User: Which surface of the CARDB domain-containing protein from Streptomyces carminius does this antibody Fv cover?

The target: MWVSVEVTNQGGESASYEIEIRVTGPEGFNATVRATTNVLAPGEQASQAHTAMDMSGAPVPERAEVSIVSVTRAPS

The starting design: VH: QVQLVQSGAEVKKPGSSVKVSCKASGYTIDDLLINWVRQAPGQGLEWIGQIFAKLDVINYNAKFQGRVTITVDKSTTTAYMELSSLRSEDTAVYFCAGLILNKRRRLETYWGQGTTVTVSS VL: DIQMTQSPSSLSASVGDRVTITCKASQDIDFYLAWYQQKPGKAPKFLIYYASYLGWGVPDRFSGSGSGTDFTLTISSLQPEDFATYFCQQLDVNPTTFGQGTKLEIK

Model: Mostly exposed strands, with adjoining loops. Numbering sequentially along each chain, the heavy chain covers target W2, S4 and S47 to A49, the light chain covers R34, T36 and M55, and they meet over T51 and M53. All structures and effects here come from a prediction model and may not reflect real binding.

User: Does heavy R105→W / light Y53→F favour or disfavour binding?

Model: Neither, by prediction. Heavy W105 keeps the arginine's contact with target V60 and adds M1, while light F53 stays on M55 and adds M53. Heavy L55 loses target S4. The extra nonpolar contact brings no net benefit, so the starting design remains the running best.

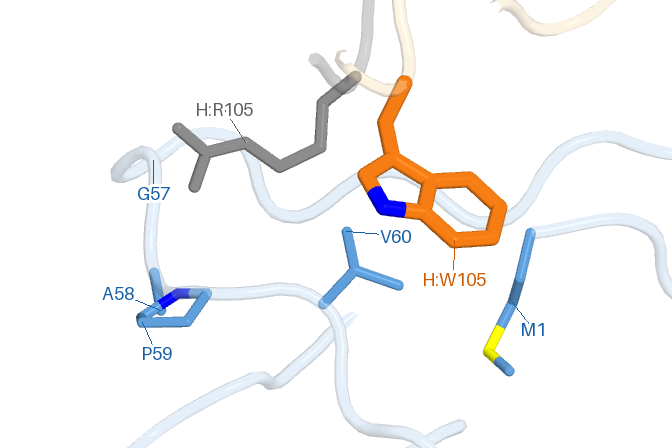
Heavy R105→W near target M1 and V60, with the old side chain gray, the new one orange and target residues blue. The close-ups each come from a single predicted structure, whose polar contacts are dashed; the text counts only contacts that most of the models share.

User: Is binding diminished in the light I29→G / D30→R variant?

Model: No, predicted binding is about the same. Light I29 only grazes target R34, and glycine has no steady contact. Light D30 rests against R34, whereas arginine hardly reaches it, as might be expected of like charges. These contacts seem to count for little here, and neither change is kept.

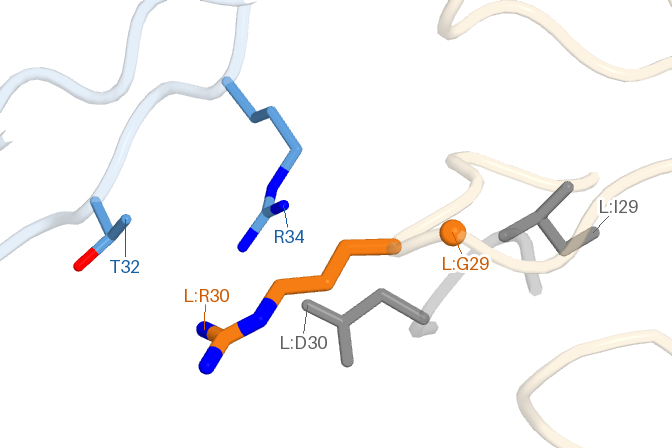
Light I29→G / D30→R near target T32 and R34.

User: Predict the consequence of heavy F52→Y / L55→Y for target engagement.

Model: Probably much weaker engagement, and the pair is dropped. Heavy F52 lies against target W2 and A49, and heavy L55 against S4. The variant cannot be placed reliably, so its contacts are unknown. A hydroxyl may fit poorly between W2 and A49, or the larger ring may crowd S4.

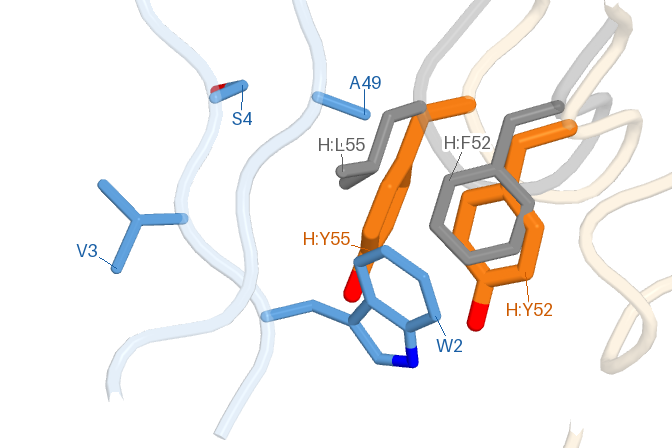
Heavy F52→Y / L55→Y laid onto the earlier design's pose, near target W2, S4 and A49.

User: Is binding worse or better with heavy F52→D / V57→W?

Model: Far worse, in the prediction, with no trustworthy pose. Aspartate puts a charge where a ring covers target W2 and A49, and tryptophan brings great bulk where valine fits against S47, Q48 and A49. Either could be responsible, and the starting design stands.

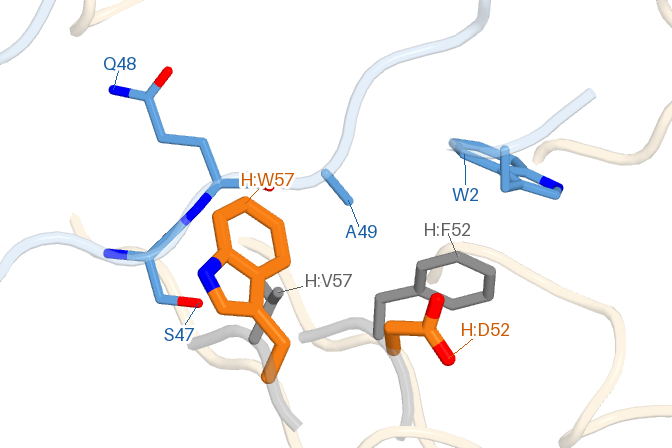
Heavy F52→D / V57→W laid onto the earlier design's pose, near target W2 and S47 to A49.

User: Does light D92→S / N94→M lose or gain affinity relative to the running best?

Model: Neither gain nor loss is predicted. Serine gives up light D92's salt bridge to target R34. Light N94 only brushes N38, while methionine settles against Q48, and backbone hydrogen bonds appear from heavy Y60 to N38 and light D28 to R34. Gains and losses may cancel, and the variant is set aside.

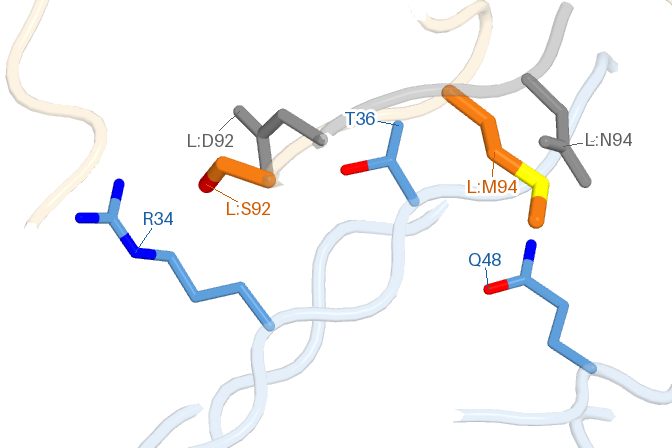
Light D92→S / N94→M near target R34, T36 and Q48.

User: Tell me whether heavy F52→I / L55→G gains or loses affinity.

Model: It loses a great deal of predicted affinity and is discarded. The pose is uncertain, but isoleucine lacks the flat ring that meets target W2 and A49, and glycine leaves no side chain for S4. Every large loss so far involves replacing heavy F52, though always alongside another change.

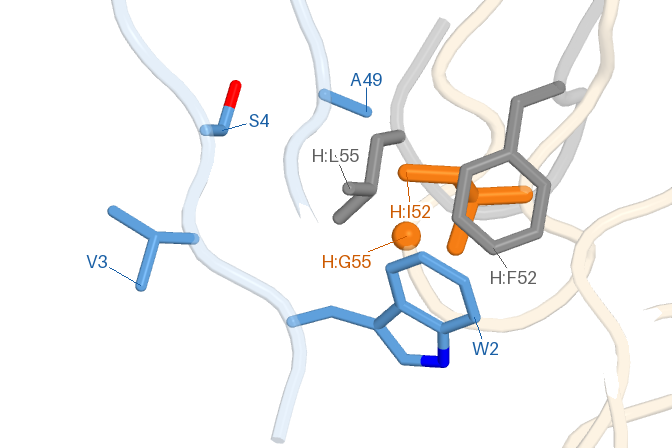
Heavy F52→I / L55→G near target W2, S4 and A49.

User: Comment on whether heavy L33→D / L101→I favours or disfavours binding.

Model: It is predicted to disfavour binding, so it is not kept. Both leucines touch target W2, and heavy L101 also reaches M1, T51 and M53. With no dependable pose, I can only infer that a charge beside the tryptophan is costly, or that isoleucine's branching fits poorly.

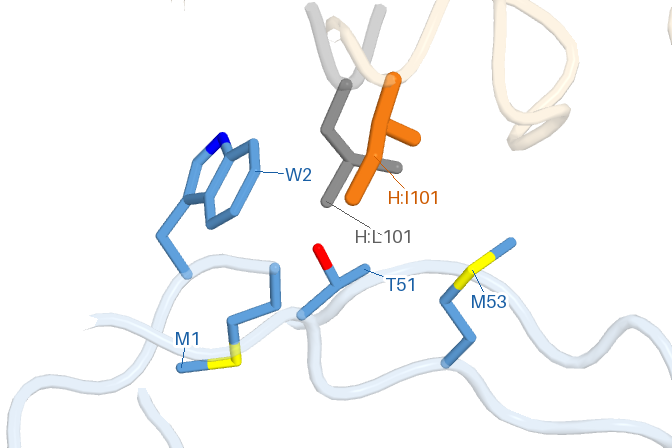
Heavy L101→I near target M1, W2, T51 and M53.

User: Is binding diminished with heavy V57→I / L101→P?

Model: No, predicted binding is enhanced, and this becomes the running best. Heavy I57 covers the same target S47 to A49 stretch with one more carbon. Heavy P101 keeps W2 and T51 but releases M1 and M53. Heavy D31 gains a backbone hydrogen bond to W2, while heavy L55 slips off S4. Fuller packing or a stiffer CDR-H3 could explain the gain.

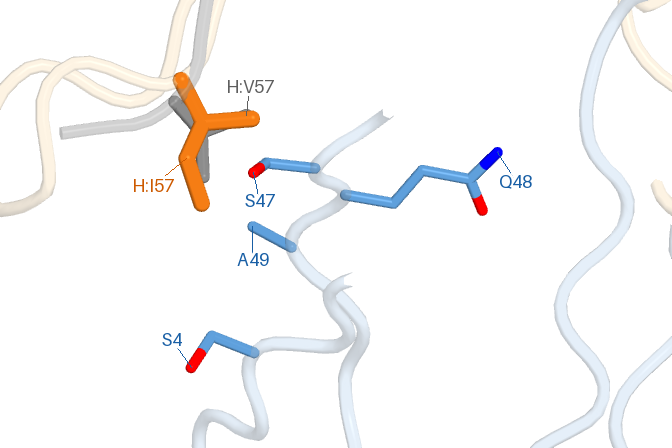
Heavy V57→I near target S4 and S47 to A49.

User: What does light N94→M alone do to engagement?

Model: The prediction is stronger engagement, and the change is carried forward. Asparagine skims target T36, N38 and Q48, whereas the longer, flexible methionine rests against Q48. This suggests that light D92→S offsets the benefit in the earlier pair, although the heavy chain also differs now.

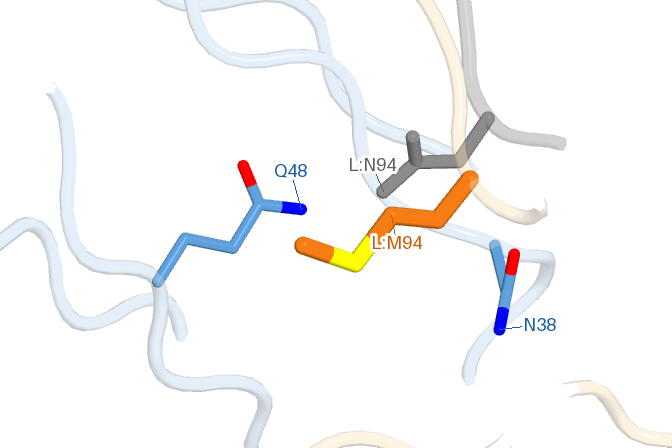
Light N94→M near target N38 and Q48.

User: Is binding worse or better with light D30→F / F31→Y?

Model: Better, as modelled, and both changes are kept. In the running best, light D30 forms a salt bridge with target R34. Phenylalanine lies against R34 instead, and an aromatic face can suit arginine's flat, charged end. Light position 31 swaps a faint contact with M55 for one with T32. The ring on R34 is a plausible cause, but it is not isolated.

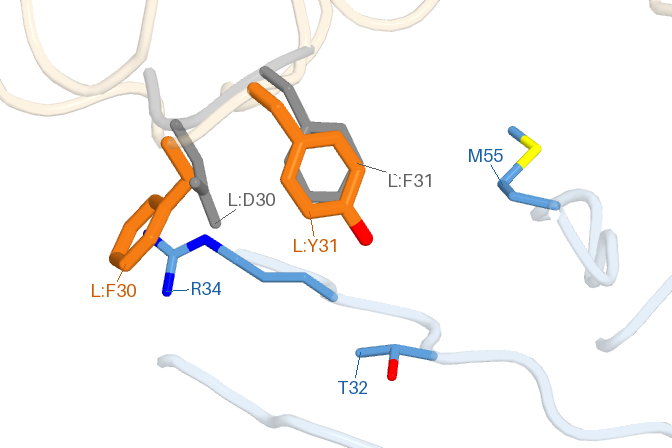
Light D30→F / F31→Y near target T32, R34 and M55.

User: Relative to the running best, does heavy R105→N lose or gain affinity?

Model: It gains predicted affinity and becomes the running best. At this stage the arginine touches target G57. Asparagine nestles against M53, D54 and V60 and hydrogen bonds to the D54 backbone, while heavy L107 comes onto T51. A short amide seems to suit this loop better than the long arginine or the earlier tryptophan.

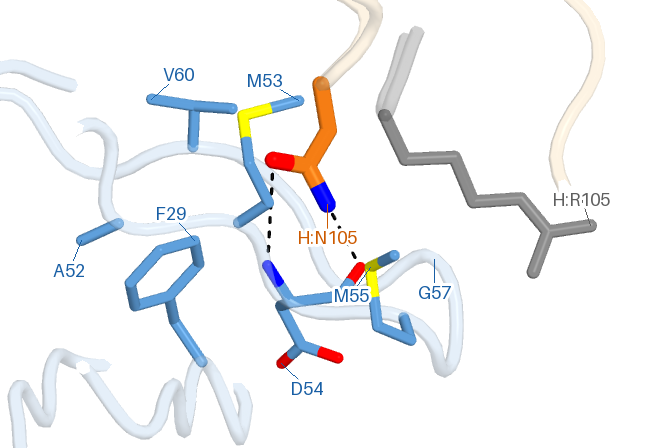
Heavy R105→N near target M53, D54, G57 and V60.

User: Tell me whether heavy L55→Y by itself gains or loses affinity.

Model: Neither; predicted affinity is essentially unchanged, and leucine stays. Tyrosine firms up a marginal contact with target S4, while heavy N105 trades V60 for a hydrogen bond to the A58 backbone. Since tyrosine is tolerated here, heavy F52→Y is the likelier cause of that earlier pair's large loss.

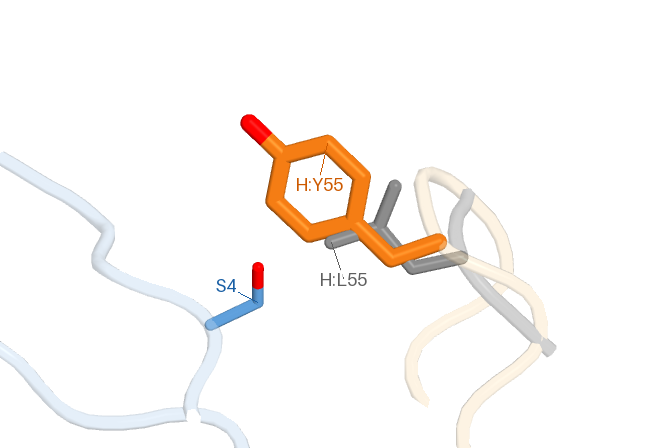
Heavy L55→Y beside target S4.

User: Does heavy I57→V / L99→F favour or disfavour binding?

Model: The prediction is that it disfavours binding, and both changes are dropped. Valine keeps target Q48 and A49 but loses S47, and phenylalanine reaches W2 no better than leucine does. Light Y50 gains a hydrogen bond to the T51 backbone, but heavy D31 loses W2 and heavy L107 loses T51. This fits a preference for isoleucine at heavy 57, though heavy F99 may share the blame.

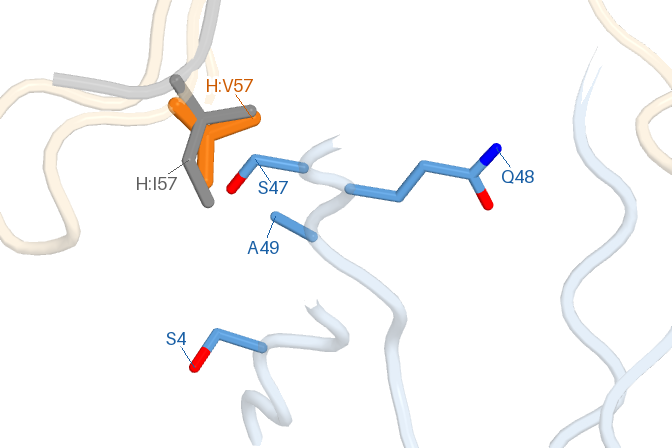
Heavy I57→V near target S4 and S47 to A49.

User: Is binding diminished in the heavy I57→N / light F30→I variant?

Model: Yes, predicted binding is greatly diminished, and the running best stands. Heavy N57 still covers target S47 to A49 and even hydrogen bonds to S47, and light I30 still touches R34. Other light-chain contacts appear, while heavy D31 and L107 again lose theirs. The contacts hardly explain so large a drop, but losing a nonpolar side chain at heavy 57 or the ring at light 30 might.

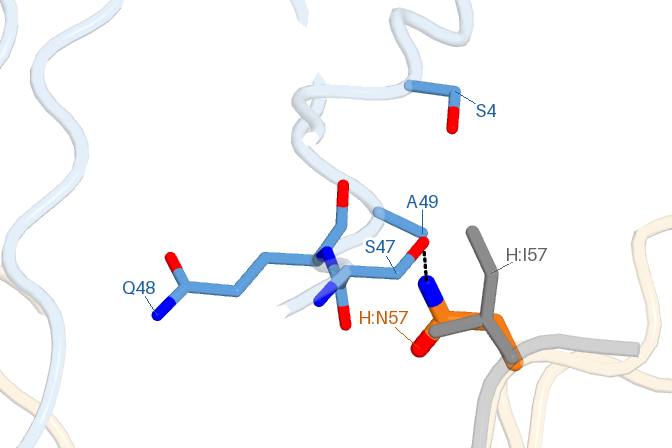
Heavy I57→N near target S4 and S47 to A49.

User: Predict the consequence of heavy T28→S for engagement.

Model: Probably no change in engagement, so threonine stays. Neither side chain makes steady contact with the target. Light Y32 gains a hydrogen bond to the target R34 backbone, with no evident benefit.

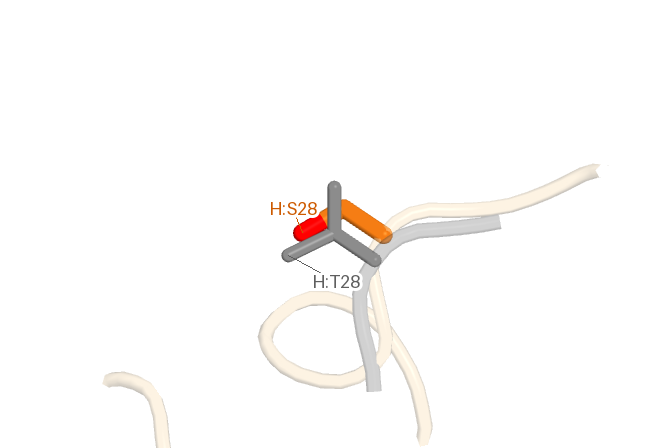
Heavy T28→S, with no target residue close enough to be drawn.

User: Is binding worse or better with heavy T109→E / light Y53→K?

Model: It is predicted to be better, and both changes are kept. Heavy 109 has no steady target contact before or after. Light K53 stays against target M55, as tyrosine does, and adds a hydrogen bond to its backbone. Light D28 gains a salt bridge to R34 and light Y31 engages T32 and M55, while heavy D31 loses its bond to W2 and heavy N105 packs less against D54. Lysine offers the more direct explanation, but an indirect effect of glutamate remains possible.

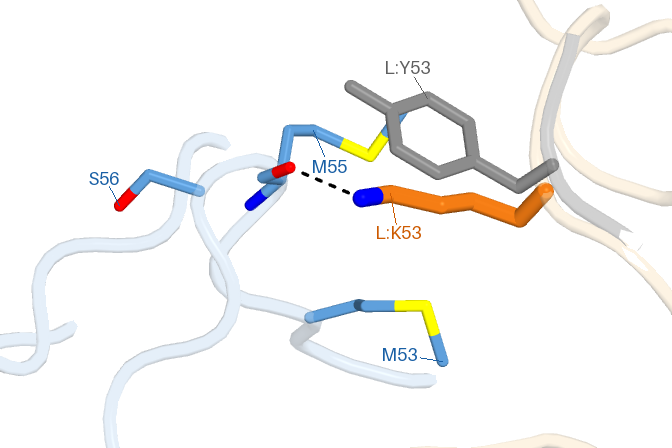
Light Y53→K near target M53, M55 and S56.

User: Which design is best overall, and what does this target want from a binder?

Model: That last variant, which has a confidently modelled interface and far better predicted binding than the start. It carries heavy V57→I / L101→P / R105→N / T109→E and light D30→F / F31→Y / Y53→K / N94→M.

Its sequence: VH: QVQLVQSGAEVKKPGSSVKVSCKASGYTIDDLLINWVRQAPGQGLEWIGQIFAKLDIINYNAKFQGRVTITVDKSTTTAYMELSSLRSEDTAVYFCAGLIPNKRNRLEEYWGQGTTVTVSS VL: DIQMTQSPSSLSASVGDRVTITCKASQDIFYYLAWYQQKPGKAPKFLIYYASKLGWGVPDRFSGSGSGTDFTLTISSLQPEDFATYFCQQLDVMPTTFGQGTKLEIK

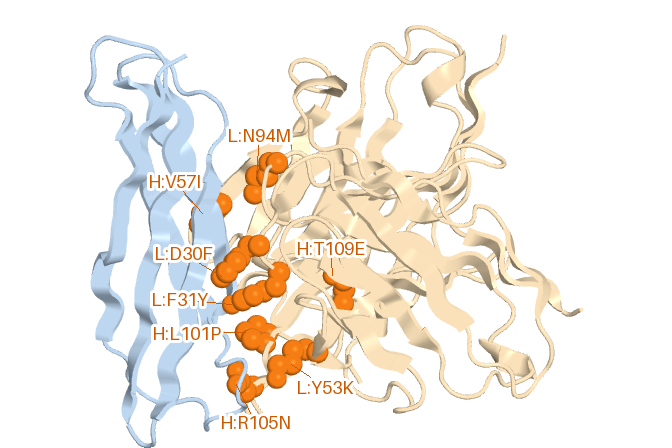
The whole final complex, with the target pale blue, the binder pale orange and side chains that differ from the start as orange spheres.

The predictions favour nonpolar cover for target W2 and S47 to A49, from heavy L33, F52, I57 and P101, with heavy N59 bonding to the S47 backbone. Target R34 suits both aromatic and acidic partners, with light F30 and Y32 against it and light D28 and D92 forming salt bridges. Around target T51, M53 and M55, heavy L107 and light Y31, Y49 and Y50 supply packing, while heavy N105 and light K53 offer hydrogen bond donors to the loop's backbone. Methionine is favoured over asparagine at light 94, near target Q48 and N38.

The predictions argue against replacing heavy F52 and, less directly, against charge at heavy 33, a polar or very bulky residue at heavy 57, and losing the ring at light 30. All of those cautions come from paired changes. Only light N94→M and heavy R105→N show a predicted benefit on their own.